# Nanobody side chains at the surface of toxin CcdB

The target is toxin CcdB from Burkholderiales: MAQFDVYTNPMADQRARIPYWLDLQSDHIAQLGSRVIIPLRTLSSMGPRIDGLQPLVTVGQQELCADVPSVASFPARLLKTPHSSIATQRHDLIAALDYLLSGF

The starting nanobody, numbered sequentially along its chain: QVQLAESGGGLVQPGGSLRLSCSASGGTFDFNFSGWYRQAPGKQRELVASILELGSVITNYADSVKGRFTISRDNVEKRVYLEMNNLKPEDTAVYYCNAHDFDDGYWGQGTQVTVSS

Predicted starting complex, target first:
Amino acid sequence: MAQFDVYTNPMADQRARIPYWLDLQSDHIAQLGSRVIIPLRTLSSMGPRIDGLQPLVTVGQQELCADVPSVASFPARLLKTPHSSIATQRHDLIAALDYLLSGF
Amino acid sequence: QVQLAESGGGLVQPGGSLRLSCSASGGTFDFNFSGWYRQAPGKQRELVASILELGSVITNYADSVKGRFTISRDNVEKRVYLEMNNLKPEDTAVYYCNAHDFDDGYWGQGTQVTVSS
């Protein structure tokens, strides 16, 4: 598992609204028993996005909201094989995290 | 199921003040993120103010309300407030409370704010 790995949401009843989980945990601390996760939400399931905090990302052919403000911690054992990685889209995700944590 | 409820709307003259409040029923107001949105007649719903409490407290305001509106959260009473000062006719809208956690987003039914002489 690596930073910016994308996992199919392990909670099957949520997948219509939240198809994926995004792993934001730094590779430098990957041996913790937990991971820092944000939901990737369908655009149809939410209101207007907050510019800078909820960037758009693409997973496969699907455009999703990276809902950085909803960040949470989950046991690493819930994360199986990654579906994909969006590390190539890291710029907006890192900017959203910086904004979340420092307000700039 | 969690349901959000807004209160504190009403009719006020220009230059006046109102305080909106948002609370939850069917659970507690225990969200990291909450905000106020508004929708004026003929316009799209827009973000007015948001508050995030995750390590830091981060507030965000629409340019049109900066310096006049203040969002806050009362963790004892489990409410989110919007203090609206120096109200203008342009602030006339239905105001909606929004909050979300990891699993779901929640909206209130809205409260009307009318600024008119």

Nothing here was measured: every structure and every effect on binding comes from a prediction model.

## 1. Phe33His

Phe33His, in the nanobody's CDR1, ranks worse than the starting design, which remains the incumbent. The change replaces a hydrophobic ring with a smaller, polar one. The model cannot place either version reliably on the toxin, so no contact explains the drop.

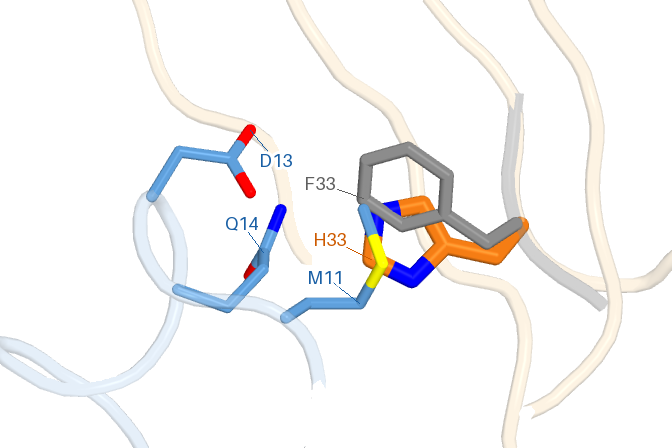
Phe33His near target Met11, Asp13 and Gln14, with the old binder overlaid on the new pose; close-ups show the old side chain in gray, the new in orange and target residues in blue. In every panel, a dashed line is a polar contact in that particular model; the text counts only contacts that most of the models share.

## 2. Phe102Tyr

With Phe102Tyr in CDR3, the nanobody is a poorer predicted binder, and the change is dropped. Tyrosine adds only a hydroxyl, but with both poses uncertain there is no telling what that group meets.

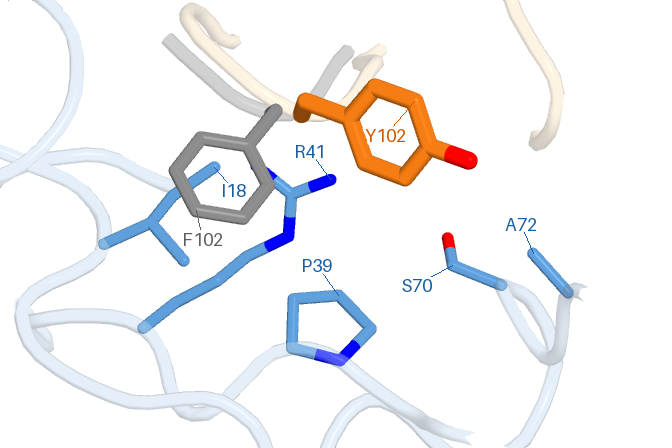
Phe102Tyr near target Pro39, Arg41 and Ala72, with the old binder overlaid on the new pose.

## 3. Asp104Pro

Asp104Pro, also in CDR3, is less likely to bind, by the model, so the starting design stays. Proline removes a charge and a backbone NH while restricting the loop. Any of these could matter, but neither version docks convincingly enough to say.

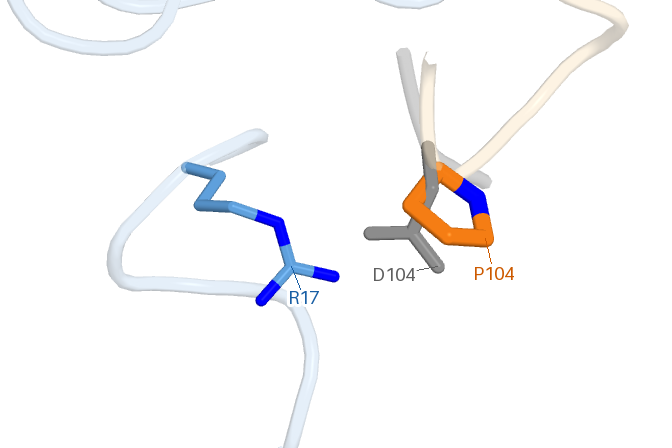
Asp104Pro beside target Arg17.

## 4. Ile58Arg

The CDR2 mutant Ile58Arg ranks better and becomes the incumbent. Where the pose was unresolved, the model now places the nanobody with Arg58 grazing target Leu101. Such a light touch hardly explains the gain, and it gives no evidence of a charge pairing.

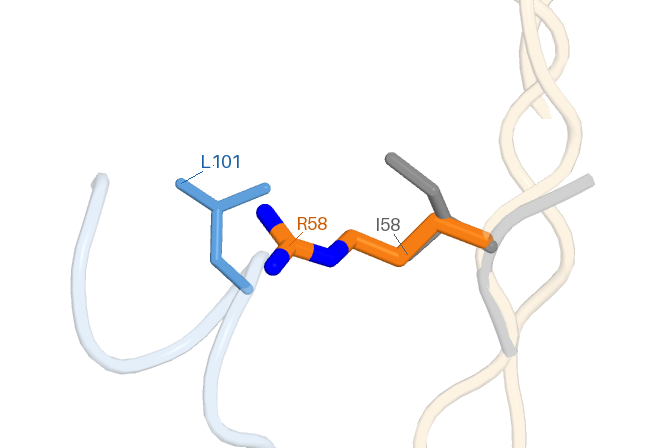
Ile58Arg beside target Leu101, with the old binder overlaid on the new pose.

## 5. Asp103Tyr

Asp103Tyr in CDR3 is predicted to bind much more tightly and is carried forward. The aspartate hydrogen-bonded to target Gln14, whereas the tyrosine rests against that residue. Both make backbone hydrogen bonds to target Arg17 and Arg41.

Elsewhere, binder Leu54 gains contact with target Val36 and Ser73, while binder Phe102 loses a backbone hydrogen bond to Arg41. Covering Gln14 with a broad side chain seems to be worth more than hydrogen-bonding to it, and the closer fit of CDR2 may contribute.

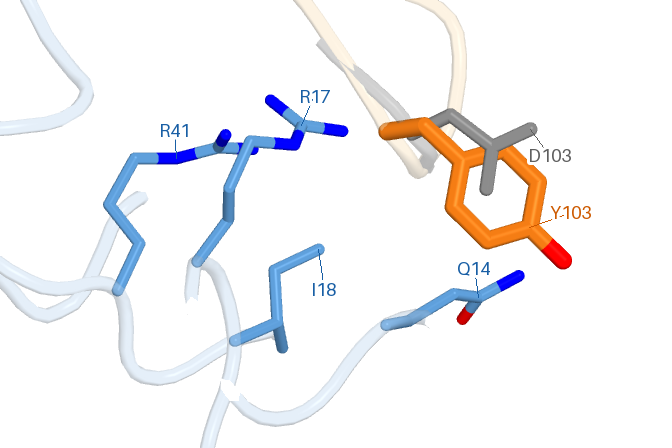
Asp103Tyr among target Gln14, Arg17, Ile18 and Arg41.

## 6. Phe102Tyr

Made this time on the incumbent carrying Arg58 and Tyr103, Phe102Tyr ranks far worse and is discarded. Binder Phe102 nestles among target Trp21, Ile37, Ile38, Pro39, Ala72 and Phe74, and with tyrosine the model loses its reliable placement. This hydrophobic pocket probably offers neither room nor a hydrogen-bond partner for the hydroxyl.

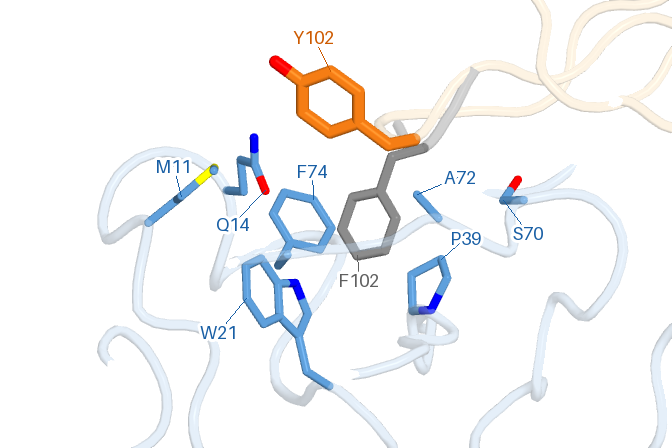
Phe102Tyr with target Trp21, Pro39, Ala72 and Phe74.

## 7. Ser50Trp

With Ser50Trp in CDR2, the modelled interface deteriorates sharply, so serine stays. The serine only brushed target Leu100. Tryptophan reaches target Ile50, Leu53 and Tyr99, but the whole nanobody shifts.

Binder Phe33 moves from target Leu100 to Ile50, and binder Leu54 from target Val36 to Leu100. Binder Asp101 gains a backbone hydrogen bond to target Arg41, while binder Asn32 loses its bond to the backbone of target Val71. The indole is probably too bulky for the original arrangement, and the new contacts do not appear to compensate.

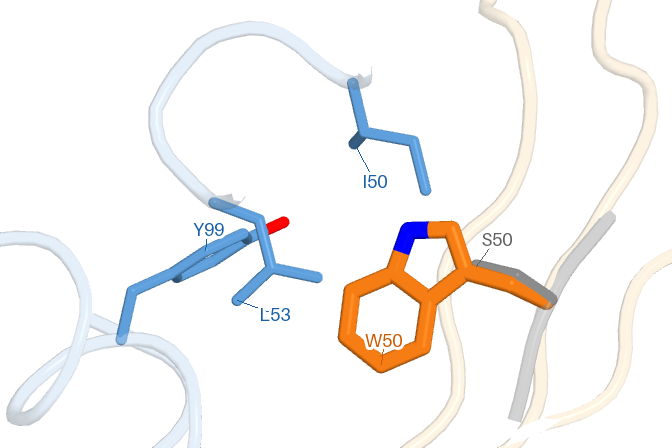
Ser50Trp with target Ile50, Leu53 and Tyr99, the old binder overlaid on the new pose.

## 8. Asp101Ser

Asp101Ser in CDR3 ranks about the same, and the incumbent stands. Either residue hydrogen-bonds to target Ser70 through its backbone, which may be why the side chain matters little. New hydrogen bonds, from binder Asn60 to the backbone of target Gly103 and from the backbone of binder Phe102 to target Arg41, bring no net gain.

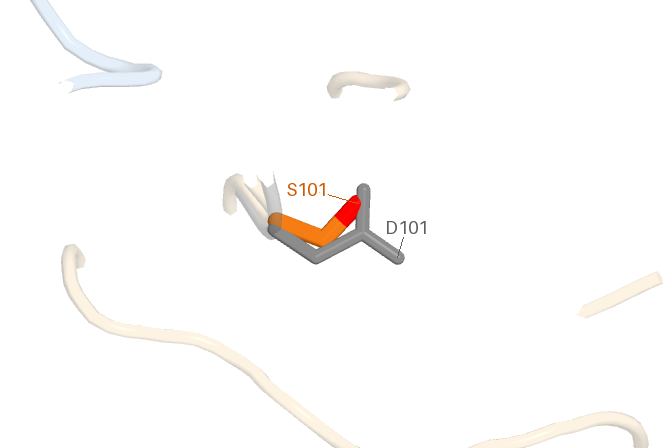
Asp101Ser, with no target residue near enough to draw.

## 9. Tyr103Thr

Tyr103Thr is predicted to bind more weakly and is not kept. Threonine preserves the backbone hydrogen bonds to target Arg17 and Arg41, and binder Phe102 regains its own to Arg41, but the contact with target Gln14 disappears. A short side chain apparently cannot cover that surface.

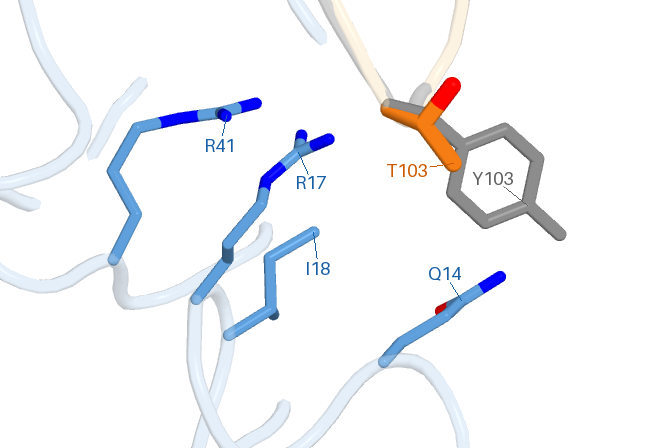
Tyr103Thr among target Gln14, Arg17, Ile18 and Arg41.

## 10. Phe102Val

By the model, Phe102Val is far less likely to bind, and phenylalanine is retained. The ring spanned the target's pocket from Trp21 to Phe74, whereas the valine mutant has no dependable pose. Valine is hydrophobic but presumably leaves too much of the pocket empty.

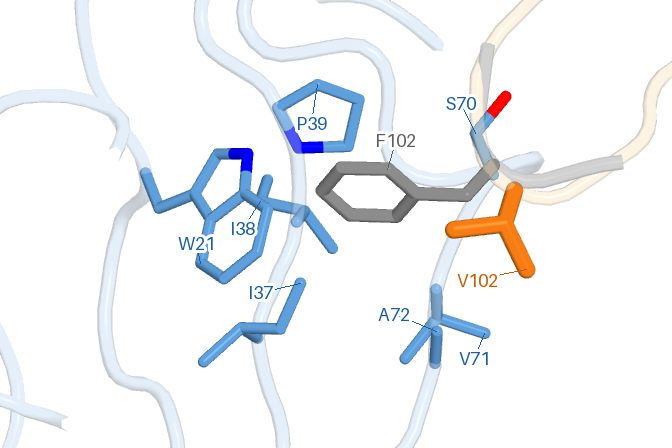
Phe102Val with target Trp21, Ile37, Ile38, Pro39 and Ala72.

## 11. Asn32Phe

Asn32Phe in CDR1 makes a much poorer predicted binder, leaving the incumbent in place. The asparagine hydrogen-bonded to the backbone of target Val71, which a phenyl ring cannot do, and the mutant's placement becomes uncertain. The lost bond, the added bulk or both could be responsible.

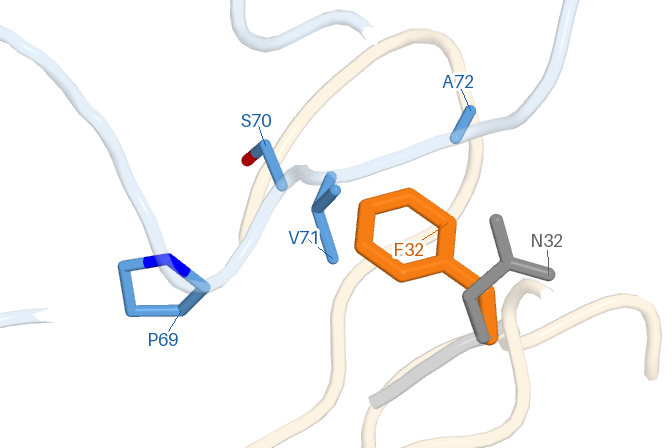
Asn32Phe near target Pro69, Ser70, Val71 and Ala72, with the mutant overlaid on the earlier pose.

## 12. Leu54Ile

The CDR2 change Leu54Ile ranks worse and is set aside. Leucine lay across target Val36, Val71, Ala72 and Ser73, but isoleucine reaches only Val71. Binder Asn60 also loses contact with target Leu101, although backbone hydrogen bonds appear from binder Asp63 to target Phe104 and from binder Phe102 to target Arg41. Since the two side chains are isomers, shape is the likely cause: isoleucine branches closer to the backbone.

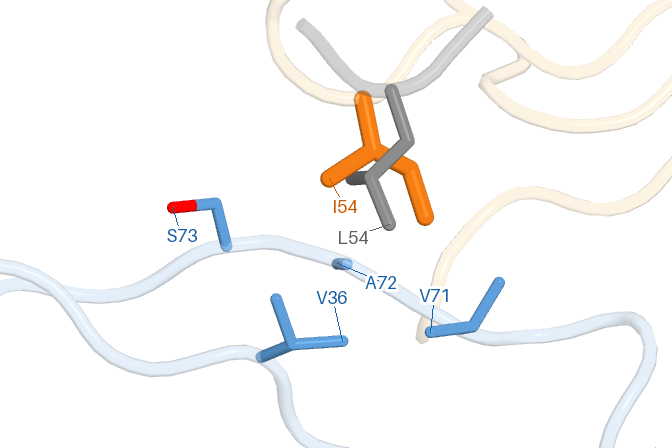
Leu54Ile against target Val36, Val71, Ala72 and Ser73.

## 13. Phe102Leu

Predicted binding is much weaker with Phe102Leu, so the incumbent holds. Leucine still touches target Trp21, Ile37, Pro39 and Ala72 but misses Ile38 and Phe74. A new backbone hydrogen bond between binder Asp63 and target Phe104 does not rescue it. Taken with tyrosine and valine, this suggests a pocket closely matched to a flat, unsubstituted ring.

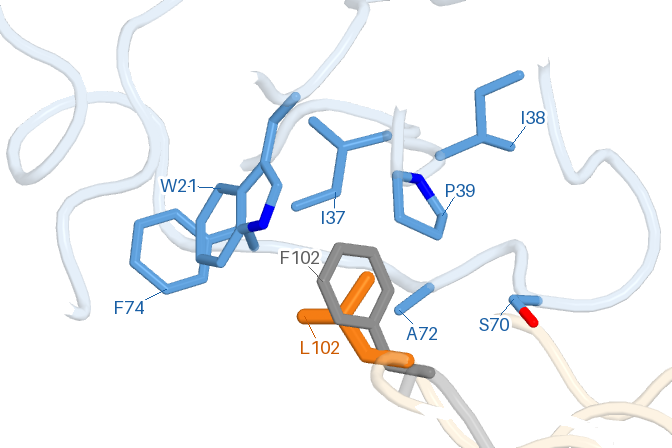
Phe102Leu with target Trp21, Ile37, Ile38, Pro39, Ala72 and Phe74.

## 14. Asp104Asn

The modelled interface improves with Asp104Asn, which becomes the incumbent. A salt bridge to target Arg17 gives way to a neutral hydrogen bond. Binder Arg45 now leans on target Ile50, and backbone hydrogen bonds form from binder Leu47 to target Tyr99 and from binder Phe102 to target Arg41.

The charge pair seems dispensable. An amide costs less to pull out of water than a carboxylate, and it may keep the link to Arg17 while letting the nanobody settle more closely.

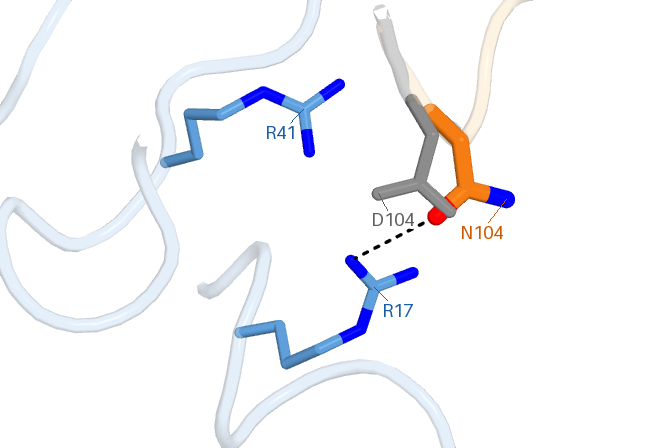
Asp104Asn beside target Arg17 and Arg41.

## 15. Ser34Leu

Ser34Leu in CDR1 gives a better predicted binder and is adopted. Neither side chain makes lasting contact with the toxin, so the effect is probably indirect, perhaps through packing within the nanobody. Binder Leu52 gains contact with target Leu100, and binder Asn60 with target Gly103. Meanwhile, binder Leu47 loses its bond to target Tyr99, and binder His100 stops pressing against target Ser70.

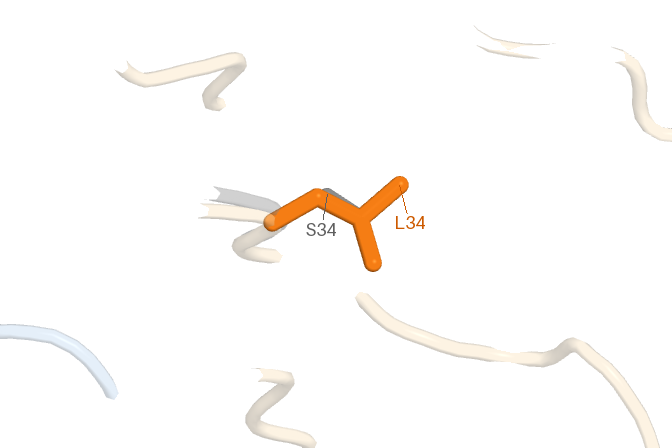
Ser34Leu, with no target residue within drawing range.

## 16. Tyr103Leu

Tyr103Leu leaves predicted binding essentially unchanged, and tyrosine stays. Leucine likewise rests against target Gln14 and keeps the backbone hydrogen bonds to target Arg17 and Arg41. Given the poorer showing of aspartate and threonine, the position appears to need nonpolar bulk, aromatic or not.

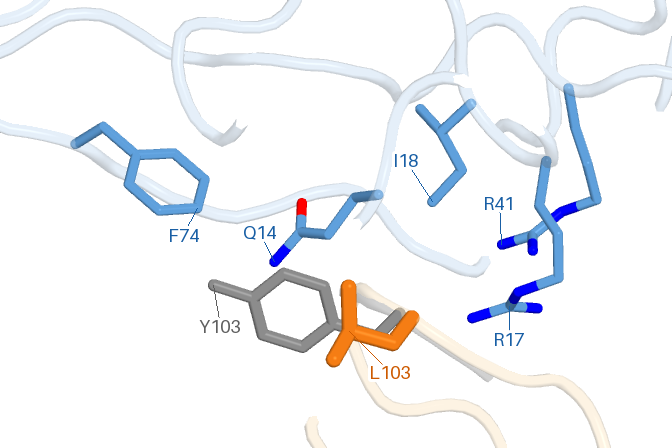
Tyr103Leu among target Gln14, Arg17, Ile18, Arg41 and Phe74.

## 17. Arg58Leu

Arg58Leu ranks level with the incumbent, which keeps its arginine. By now Arg58 lies firmly against target Leu101, while leucine only skims it. The positive charge therefore seems unnecessary in this background, and the contacts leave arginine's earlier advantage over isoleucine unexplained.

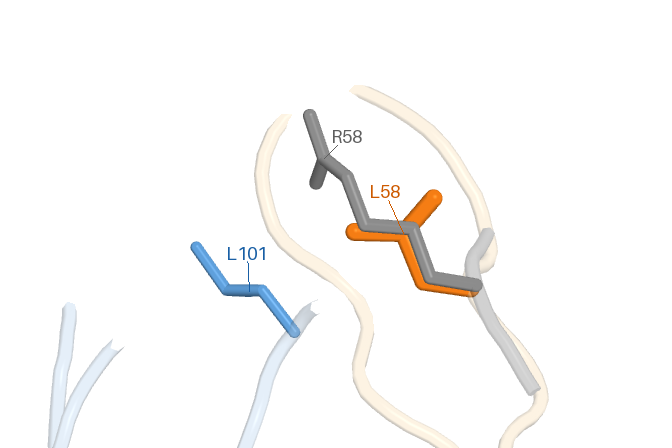
Arg58Leu beside target Leu101.

## What this target wants

The best design carries Ser34Leu + Ile58Arg + Asp103Tyr + Asp104Asn. It ranks far better than the start, and the model is confident of its interface.

Its sequence is: QVQLAESGGGLVQPGGSLRLSCSASGGTFDFNFLGWYRQAPGKQRELVASILELGSVRTNYADSVKGRFTISRDNVEKRVYLEMNNLKPEDTAVYYCNAHDFYNGYWGQGTQVTVSS

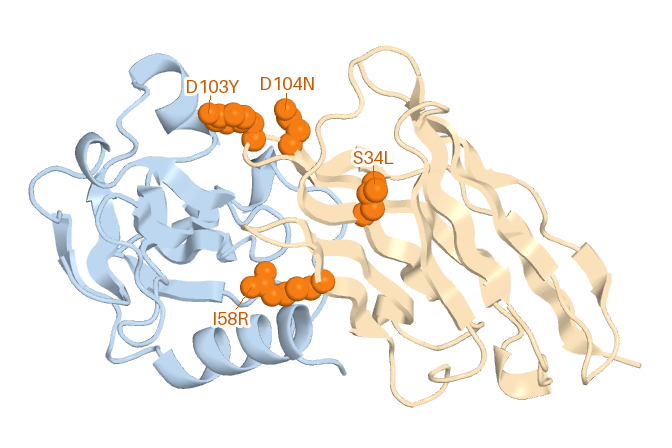
The final complex, with the target in pale blue, the binder in pale orange and the changed side chains as orange spheres.

The predictions favor an interface anchored by CDR3. Binder position 102 needs phenylalanine to fill the pocket around target Trp21, Pro39 and Phe74. Position 103 suits a sizeable, largely nonpolar side chain against target Gln14, with its backbone bonded to target Arg17 and Arg41. A neutral amide at 104 serves Arg17 better than aspartate does, while 101 accepts aspartate or serine.

Outside CDR3, the model prefers leucine at 54 against target Val36, Val71 and Ala72, asparagine at 32, a small residue at 50 and leucine at the indirectly acting 34. Arginine and leucine do equally well at 58. Binder Phe33 and Leu52 cover target Leu100. The framework also takes part, though it was never varied: binder Tyr37, Arg45 and Trp107 meet target Ile50, and binder Leu47, Asn60, Ala62 and Asp63 hold the toxin's C-terminal end.

The predictions argue against a hydroxyl or a smaller side chain at 102, short polar residues at 103, isoleucine at 54 and large rings at 32 or 50. Histidine at 33 and proline at 104 also fared poorly, but were tried only while the pose was uncertain.